# Side-chain swaps in an antibody Fv against NEDD8

Target, the ubiquitin-like protein NEDD8: MLIKVKTLTGKEVELDIEASDKVERIKEKVEAKEGIPPPQQRLIYAGKQMSDEKTAADYKITGGAVLHLVLALRGGLIA

Starting Fv: VH: EVQLVESGGGLVKPGGSLKLSCAASGFTFSKHYMSWVRQTPEKRLEWVAMISGNGGSTYYPDSVKGRFTISRDNAKNTLYLQMSSLRSEDTAMYYCARNHEKTIFDYWGQGTLVTVSA VL: DIQMTQSPASQSASLGESVTITCLASQTIELNLAWYQQKPGKSPQLLIYAALLPADGVPSRFSGSGSGTKFSFKISSLQAEDFVSYYCQQSYSDSFTFGGGTKLEIK

In silico complex, binder last:
Amino acid sequence: MLIKVKTLTGKEVELDIEASDKVERIKEKVEAKEGIPPPQQRLIYAGKQMSDEKTAADYKITGGAVLHLVLALRGGLIA
Amino acid sequence: EVQLVESGGGLVKPGGSLKLSCAASGFTFSKHYMSWVRQTPEKRLEWVAMISGNGGSTYYPDSVKGRFTISRDNAKNTLYLQMSSLRSEDTAMYYCARNHEKTIFDYWGQGTLVTVSA
Amino acid sequence: DIQMTQSPASQSASLGESVTITCLASQTIELNLAWYQQKPGKSPQLLIYAALLPADGVPSRFSGSGSGTKFSFKISSLQAEDFVSYYCQQSYSDSFTFGGGTKLEIK
Repeated sequence: MLIKVKTLTGKEVELDIEASDKVERIKEKVEAKEGIPPPQQRLIYAGKQMSDEKTAADYKITGGAVLHLVLALRGGLIA
Repeated sequence: EVQLVESGGGLVKPGGSLKLSCAASGFTFSKHYMSWVRQTPEKRLEWVAMISGNGGSTYYPDSVKGRFTISRDNAKNTLYLQMSSLRSEDTAMYYCARNHEKTIFDYWGQGTLVTVSA
Repeated sequence: DIQMTQSPASQSASLGESVTITCLASQTIELNLAWYQQKPGKSPQLLIYAALLPADGVPSRFSGSGSGTKFSFKISSLQAEDFVSYYCQQSYSDSFTFGGGTKLEIK
């Protein structure tokens, strides 16, 4: 199914995912397109931060869904 | 550790000019949008300028557009705010702030006070 | 410009209680909302970004929620150092605006 990942600045990236994909796998697909390592990614859907161990189906994600991608704020330098 | 240290504040007459500086350290300065945010005596926070990492894009609210100019020197890790045609309503504590993803202010300096008074 | 209406302007509470502060945006800002804490004589410090994500090192008693136009910031189990000022800020537009602030006072 096709979904969109949207940044806070409005940039959109389209991903093809499976309902069985874990969130960590979705972050890997984002990395393949955007070069952002999964540990730096925070994904938000339906007002909740998504957990890596859960699946797209667990969040009831369907085709055309919009996920929000936010870069983590961490101590020290961020690449 | 990220550090932002403002300087150049002071007392100035209406219609006058003043240039603020912010010394940045502890991060790759040229990779970040930087902002100036001011706090009025009434404790209201107002964003007044933002500049892209390479200095190619600048942003201002209408209240200061044409009077304030943000700039940066990436070789010196320094952010600037040139203020002109100053008014009494420009009296505030001026903070240097680092932007995260062009949107939020994740680190702030301690501020420099600007007083515009006859 | 996007107007941010923050309420209440002032709130009294006791140690150990919970408080909720709200911000209303004049138009949708999606998740583009941040919450800041400001201690007296100090600069603001980021607590919450993207409406709900805690910044690094922020205690778990601080939380944010909401999207679109209505946003809430909650402090659970209030501690003495929490009785300071709080501000919301939208970043949906290129003309960032802040709420008017909330001063939290110990009762």

The site spans NEDD8's hydrophobic patch (Leu8, Ile44, His68, Val70), which the light chain covers, and its C-terminal tail, where both chains meet Leu73. Numbering is sequential along each chain, and residues not marked heavy or light are NEDD8's. All structures and binding effects here come from computation, not experiment. Each mutant is built on, and compared with, the baseline: the best design so far.

## Heavy E101G and light L53E

Heavy Glu101 packs on Leu71 and hydrogen-bonds to its backbone; light Leu53 lies against Arg42, Ile44, Gln49 and Val70. Given both swaps, the Fv is predicted to bind far worse. No reliable pose emerges. Losing Glu101's side chain or putting charge on the hydrophobic patch could each be responsible.

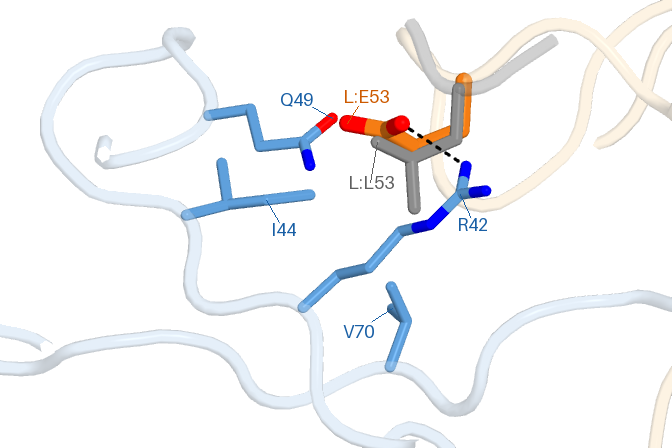
Light L53E near Arg42, Ile44, Gln49 and Val70, with the old side chain gray, the new orange and target residues blue. Throughout, dashed lines are the polar contacts of just the one model drawn; the description keeps to bonds found in a majority of the models.

## Heavy F27Y and light L53S

Heavy Phe27 has no consistent target contact, while light Leu53 has four neighbors on NEDD8. This mutant is expected to be looser than the baseline. Serine only grazes those neighbors, suggesting it is too small. Light Tyr49 gains contacts, but heavy His100 and Glu101 lose their bonds to Leu71's backbone.

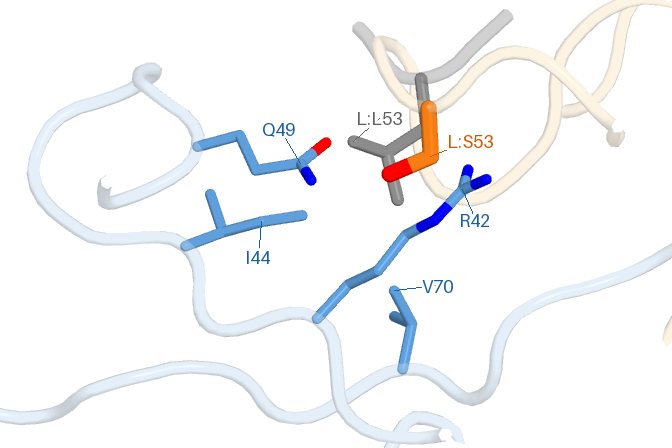
Light L53S near Arg42, Ile44, Gln49 and Val70.

## Heavy G26Y and light L52K

Heavy Gly26 makes no lasting contact; light Leu52 rests on Ile44, Gly47 and Gln49. The predicted hold is far looser, with no dependable pose. A charge beside Ile44 is a plausible cause, though the heavy swap may contribute.

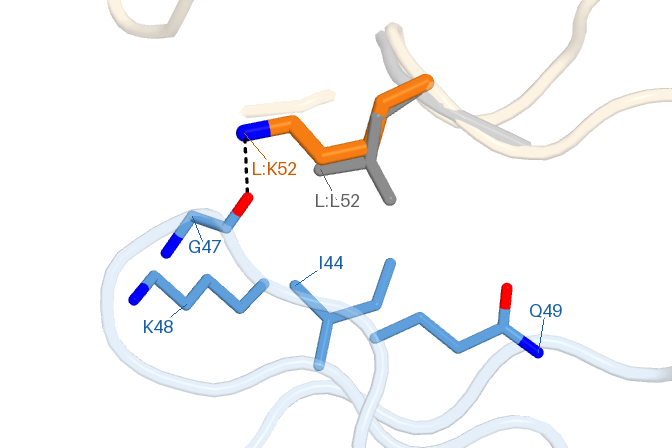
Light L52K near Ile44, Gly47, Lys48 and Gln49.

## Heavy D106V and light A55K

Heavy Asp106 packs on Leu73, which light Ala55 just brushes. Modelled binding holds steady. Light Lys55 now packs on Leu73 while heavy Val106 hardly reaches it, so the changes may cancel.

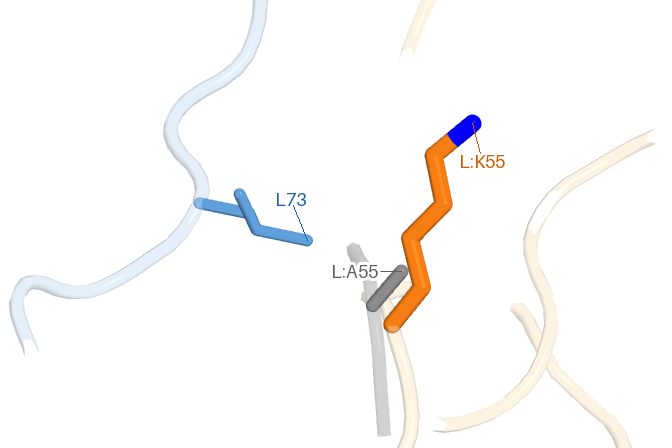
Light A55K beside Leu73.

## Light D56N

Light Asp56 hydrogen-bonds to the backbone of Gly75. With asparagine, the Fv is predicted to bind better, and this becomes the baseline. Asn56 loses the bond and only skims Leu73, so contacts do not explain the gain. Removing the charge may help.

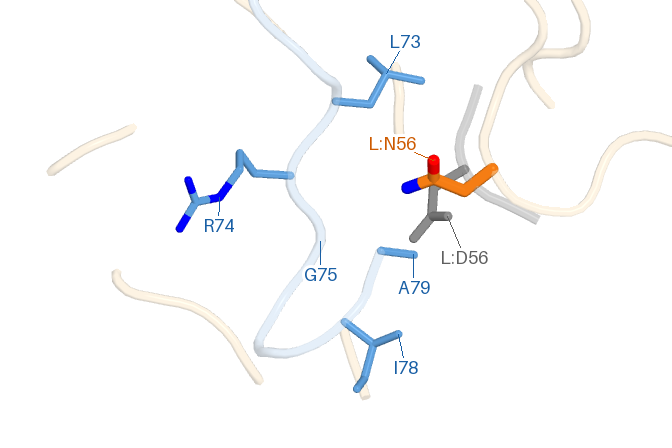
Light D56N near Leu73, Arg74, Gly75, Ile78 and Ala79.

## Heavy E101Q and light L53H

Heavy Glu101 holds Leu71, and light Leu53 covers Ile44 and Val70. The mutant is computed to be far looser than the baseline and has no trustworthy pose. Histidine's polar ring may suit the patch poorly, or heavy position 101 may need its carboxylate.

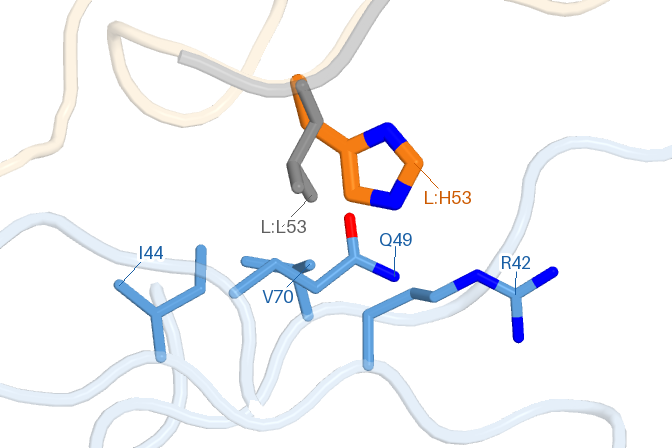
Light L53H near Arg42, Ile44, Gln49 and Val70.

## Heavy H100F

Heavy His100 packs on Leu71 and Leu73 and hydrogen-bonds to Leu71's backbone. The swap loosens the predicted hold. Phenylalanine keeps the packing and adds Ala72, but its ring cannot make the hydrogen bond, which apparently matters more.

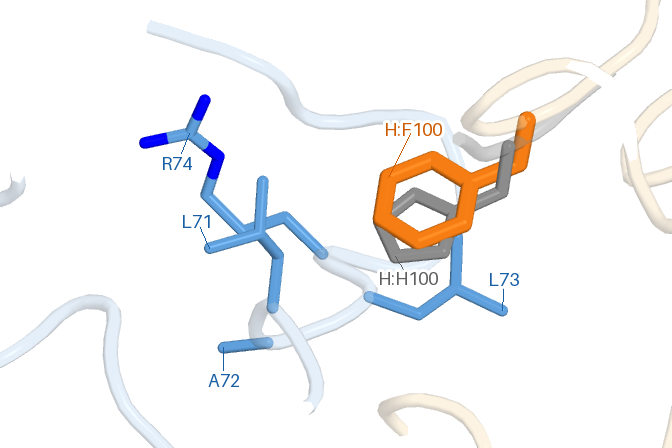
Heavy H100F near Leu71, Ala72, Leu73 and Arg74.

## Light L31I and light Y49F

Light Leu31 contacts Ile44 and His68; framework residue light Tyr49 lies on Val70 and Leu73. Modelled binding rises, and both swaps enter the baseline. Phe49 keeps the same partners, while Ile31 also reaches Leu8. Fuller coverage of the patch may help, but neither swap is tested alone.

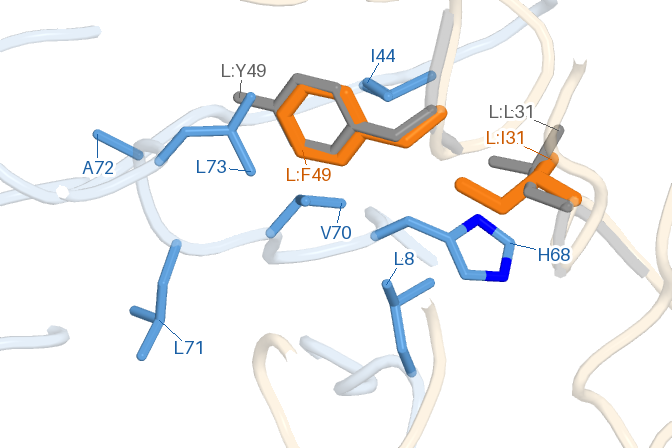
Light L31I and Y49F near Leu8, Ile44, His68, Val70 and Leu73.

## Light A55R

Light Ala55 makes only glancing contact with Leu73. Given arginine, the Fv is expected to bind worse. Arg55 reaches Gly76 and Leu77, and heavy Asp106 packs on Leu73. However, light Leu46 loses Leu73, and heavy Arg98 loses a baseline hydrogen bond to Arg74's backbone. Arginine may be displacing the tail.

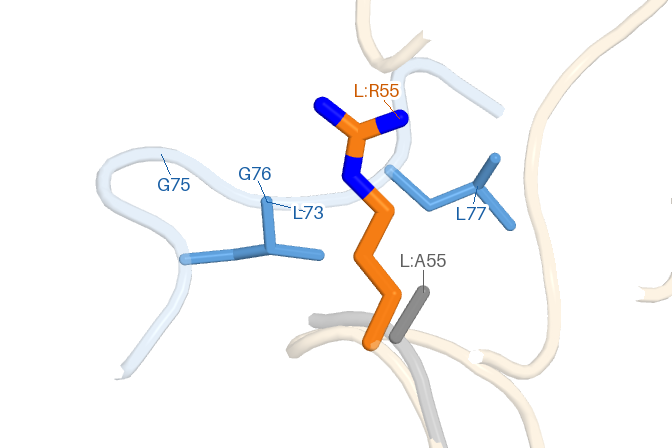
Light A55R near Leu73, Gly75, Gly76 and Leu77.

## Light I31T and light L53P

Light Ile31 touches Leu8, Ile44 and His68, and light Leu53 also meets Ile44. This mutant is predicted to be far looser than the baseline; its pose is unresolved. Both swaps shrink hydrophobic side chains on the patch, and proline may also distort the loop.

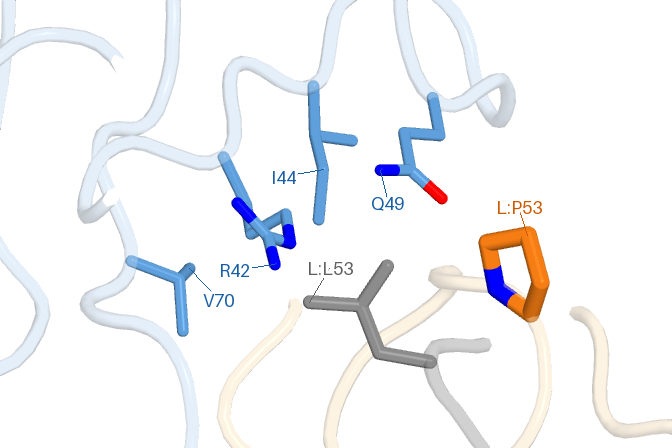
Light L53P, overlaid on the baseline's pose, near Arg42, Ile44, Gln49 and Val70.

## Light L52N

Light Leu52 sits against Ile44 and Gly47. The predicted hold becomes far looser. Asparagine hydrogen-bonds to Gly47's backbone but gives up the packing. This single swap, consistent with the earlier lysine mutant, suggests that the position needs nonpolar contact.

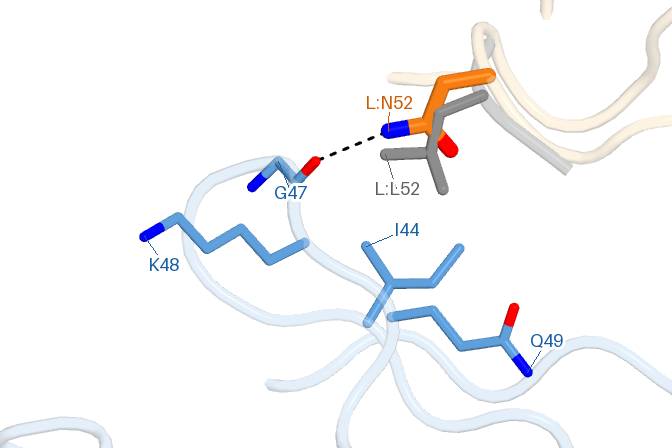
Light L52N near Ile44, Gly47, Lys48 and Gln49.

## Light N32Y and light L53Q

Light Asn32 grazes Leu8, while light Leu53 spans Arg42, Ile44, Gln49 and Val70. Modelled binding drops sharply, leaving no credible pose. Tyrosine may crowd Leu8, or glutamine may be too polar for the patch.

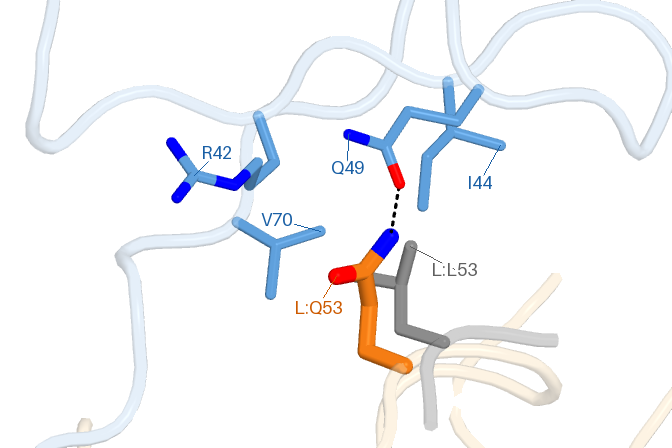
Light L53Q near Arg42, Ile44, Gln49 and Val70.

## Heavy T103G and light F49Y

Heavy Thr103 brushes Leu8 and Thr9; light Phe49 packs on Val70 and Leu73. With both swaps, the Fv is expected to bind better, and both join the baseline. The restored Tyr49 keeps its packing and hydrogen-bonds to Leu73's backbone. Gly103 has no persistent contact but may make room for heavy Glu101, which now meets Leu8. Either change could supply the gain.

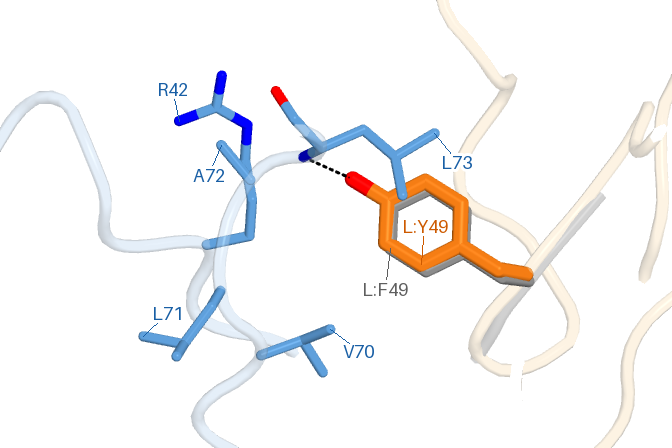
Light F49Y near Arg42, Val70, Leu71, Ala72 and Leu73.

## Heavy H100M

Heavy His100 grips Leu71 and Leu73. The methionine mutant is computed to be far looser than the baseline. The pose shifts: Met100 bonds backbone to backbone with Gly76, and heavy His32 meets Gly75 and Gly76. Heavy Arg98, heavy Glu101 and light Leu46 all lose tail contacts. As with phenylalanine, the missing bond to Leu71 is a likely cause.

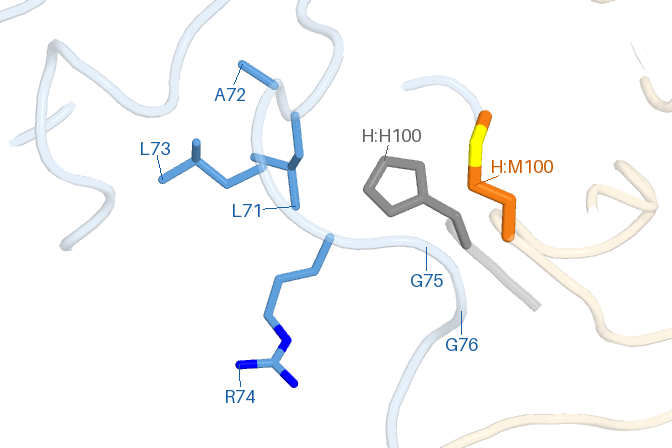
Heavy H100M beside the tail from Leu71 to Gly76.

## Heavy D106T and light I31F

Heavy Asp106 now only skims Leu73, and light Ile31 packs on Leu8 and His68. The predicted hold is far looser. Thr106 remains marginal, while Phe31 trades Leu8 for Ile44. Heavy Arg98 and light Tyr49 lose their bonds to the tail's backbone. The ring may be too bulky, though the heavy swap could also unsettle the tail.

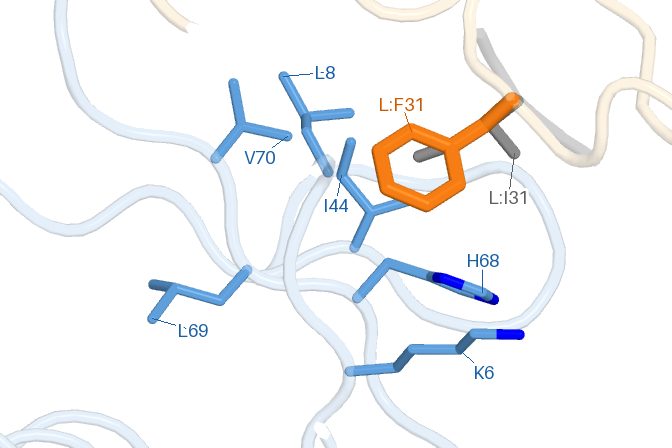
Light I31F near Lys6, Leu8, Ile44, His68 and Val70.

## Heavy G26L and light N56S

Heavy Gly26 lightly touches Gly76, as light Asn56 does Leu73. Modelled binding drops. Leu26 finds no stable partner; Ser56 packs on Arg74, but heavy Arg98 loses its bond to that residue's backbone. That loss may explain the drop, with either swap responsible.

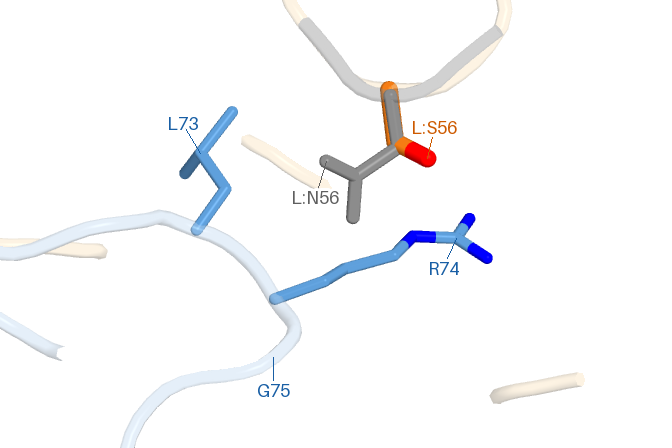
Light N56S near Leu73, Arg74 and Gly75.

## The resulting design

Best design overall: VH: EVQLVESGGGLVKPGGSLKLSCAASGFTFSKHYMSWVRQTPEKRLEWVAMISGNGGSTYYPDSVKGRFTISRDNAKNTLYLQMSSLRSEDTAMYYCARNHEKGIFDYWGQGTLVTVSA VL: DIQMTQSPASQSASLGESVTITCLASQTIEINLAWYQQKPGKSPQLLIYAALLPANGVPSRFSGSGSGTKFSFKISSLQAEDFVSYYCQQSYSDSFTFGGGTKLEIK

It carries heavy T103G, light L31I and light D56N, with light Tyr49 back in place. It is predicted to bind far better than the starting Fv, and its interface is modelled with confidence.

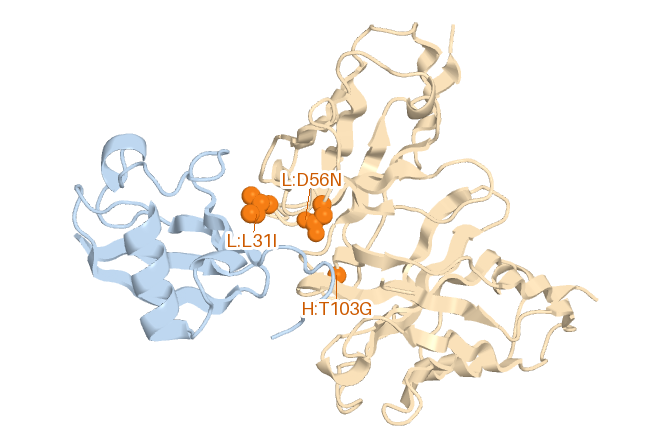
The final complex, with NEDD8 pale blue, the Fv pale orange and side chains that differ from the start as orange spheres.

## What NEDD8 wants from a binder

The predictions favor medium-sized aliphatic side chains on the hydrophobic patch: light Ile31 on Leu8 and His68, light Leu52 on Ile44 and Gly47, and light Leu53 on Ile44 and Val70. Every mutant replacing Leu53 fares worse, although each carries a second swap. At the rim, light Glu30 forms a salt bridge with Lys6.

Along the tail, they favor packing combined with hydrogen bonds to NEDD8's backbone. Heavy His100 and Glu101 bond to Leu71, light Tyr49 to Leu73 and heavy Arg98 to Arg74, while light Leu46 packs on Leu73 and heavy Lys31 holds Ile78 and Ala79. Asparagine is preferred to aspartate at light 56, and glycine suits heavy 103, at least alongside light Tyr49.

The predictions argue against polar or charged residues at light 52 and 53, nonpolar replacements for heavy His100, arginine at light 55 and, less certainly, threonine or phenylalanine at light 31. New contacts rarely appear to repay the loss of an established bond to the tail's backbone.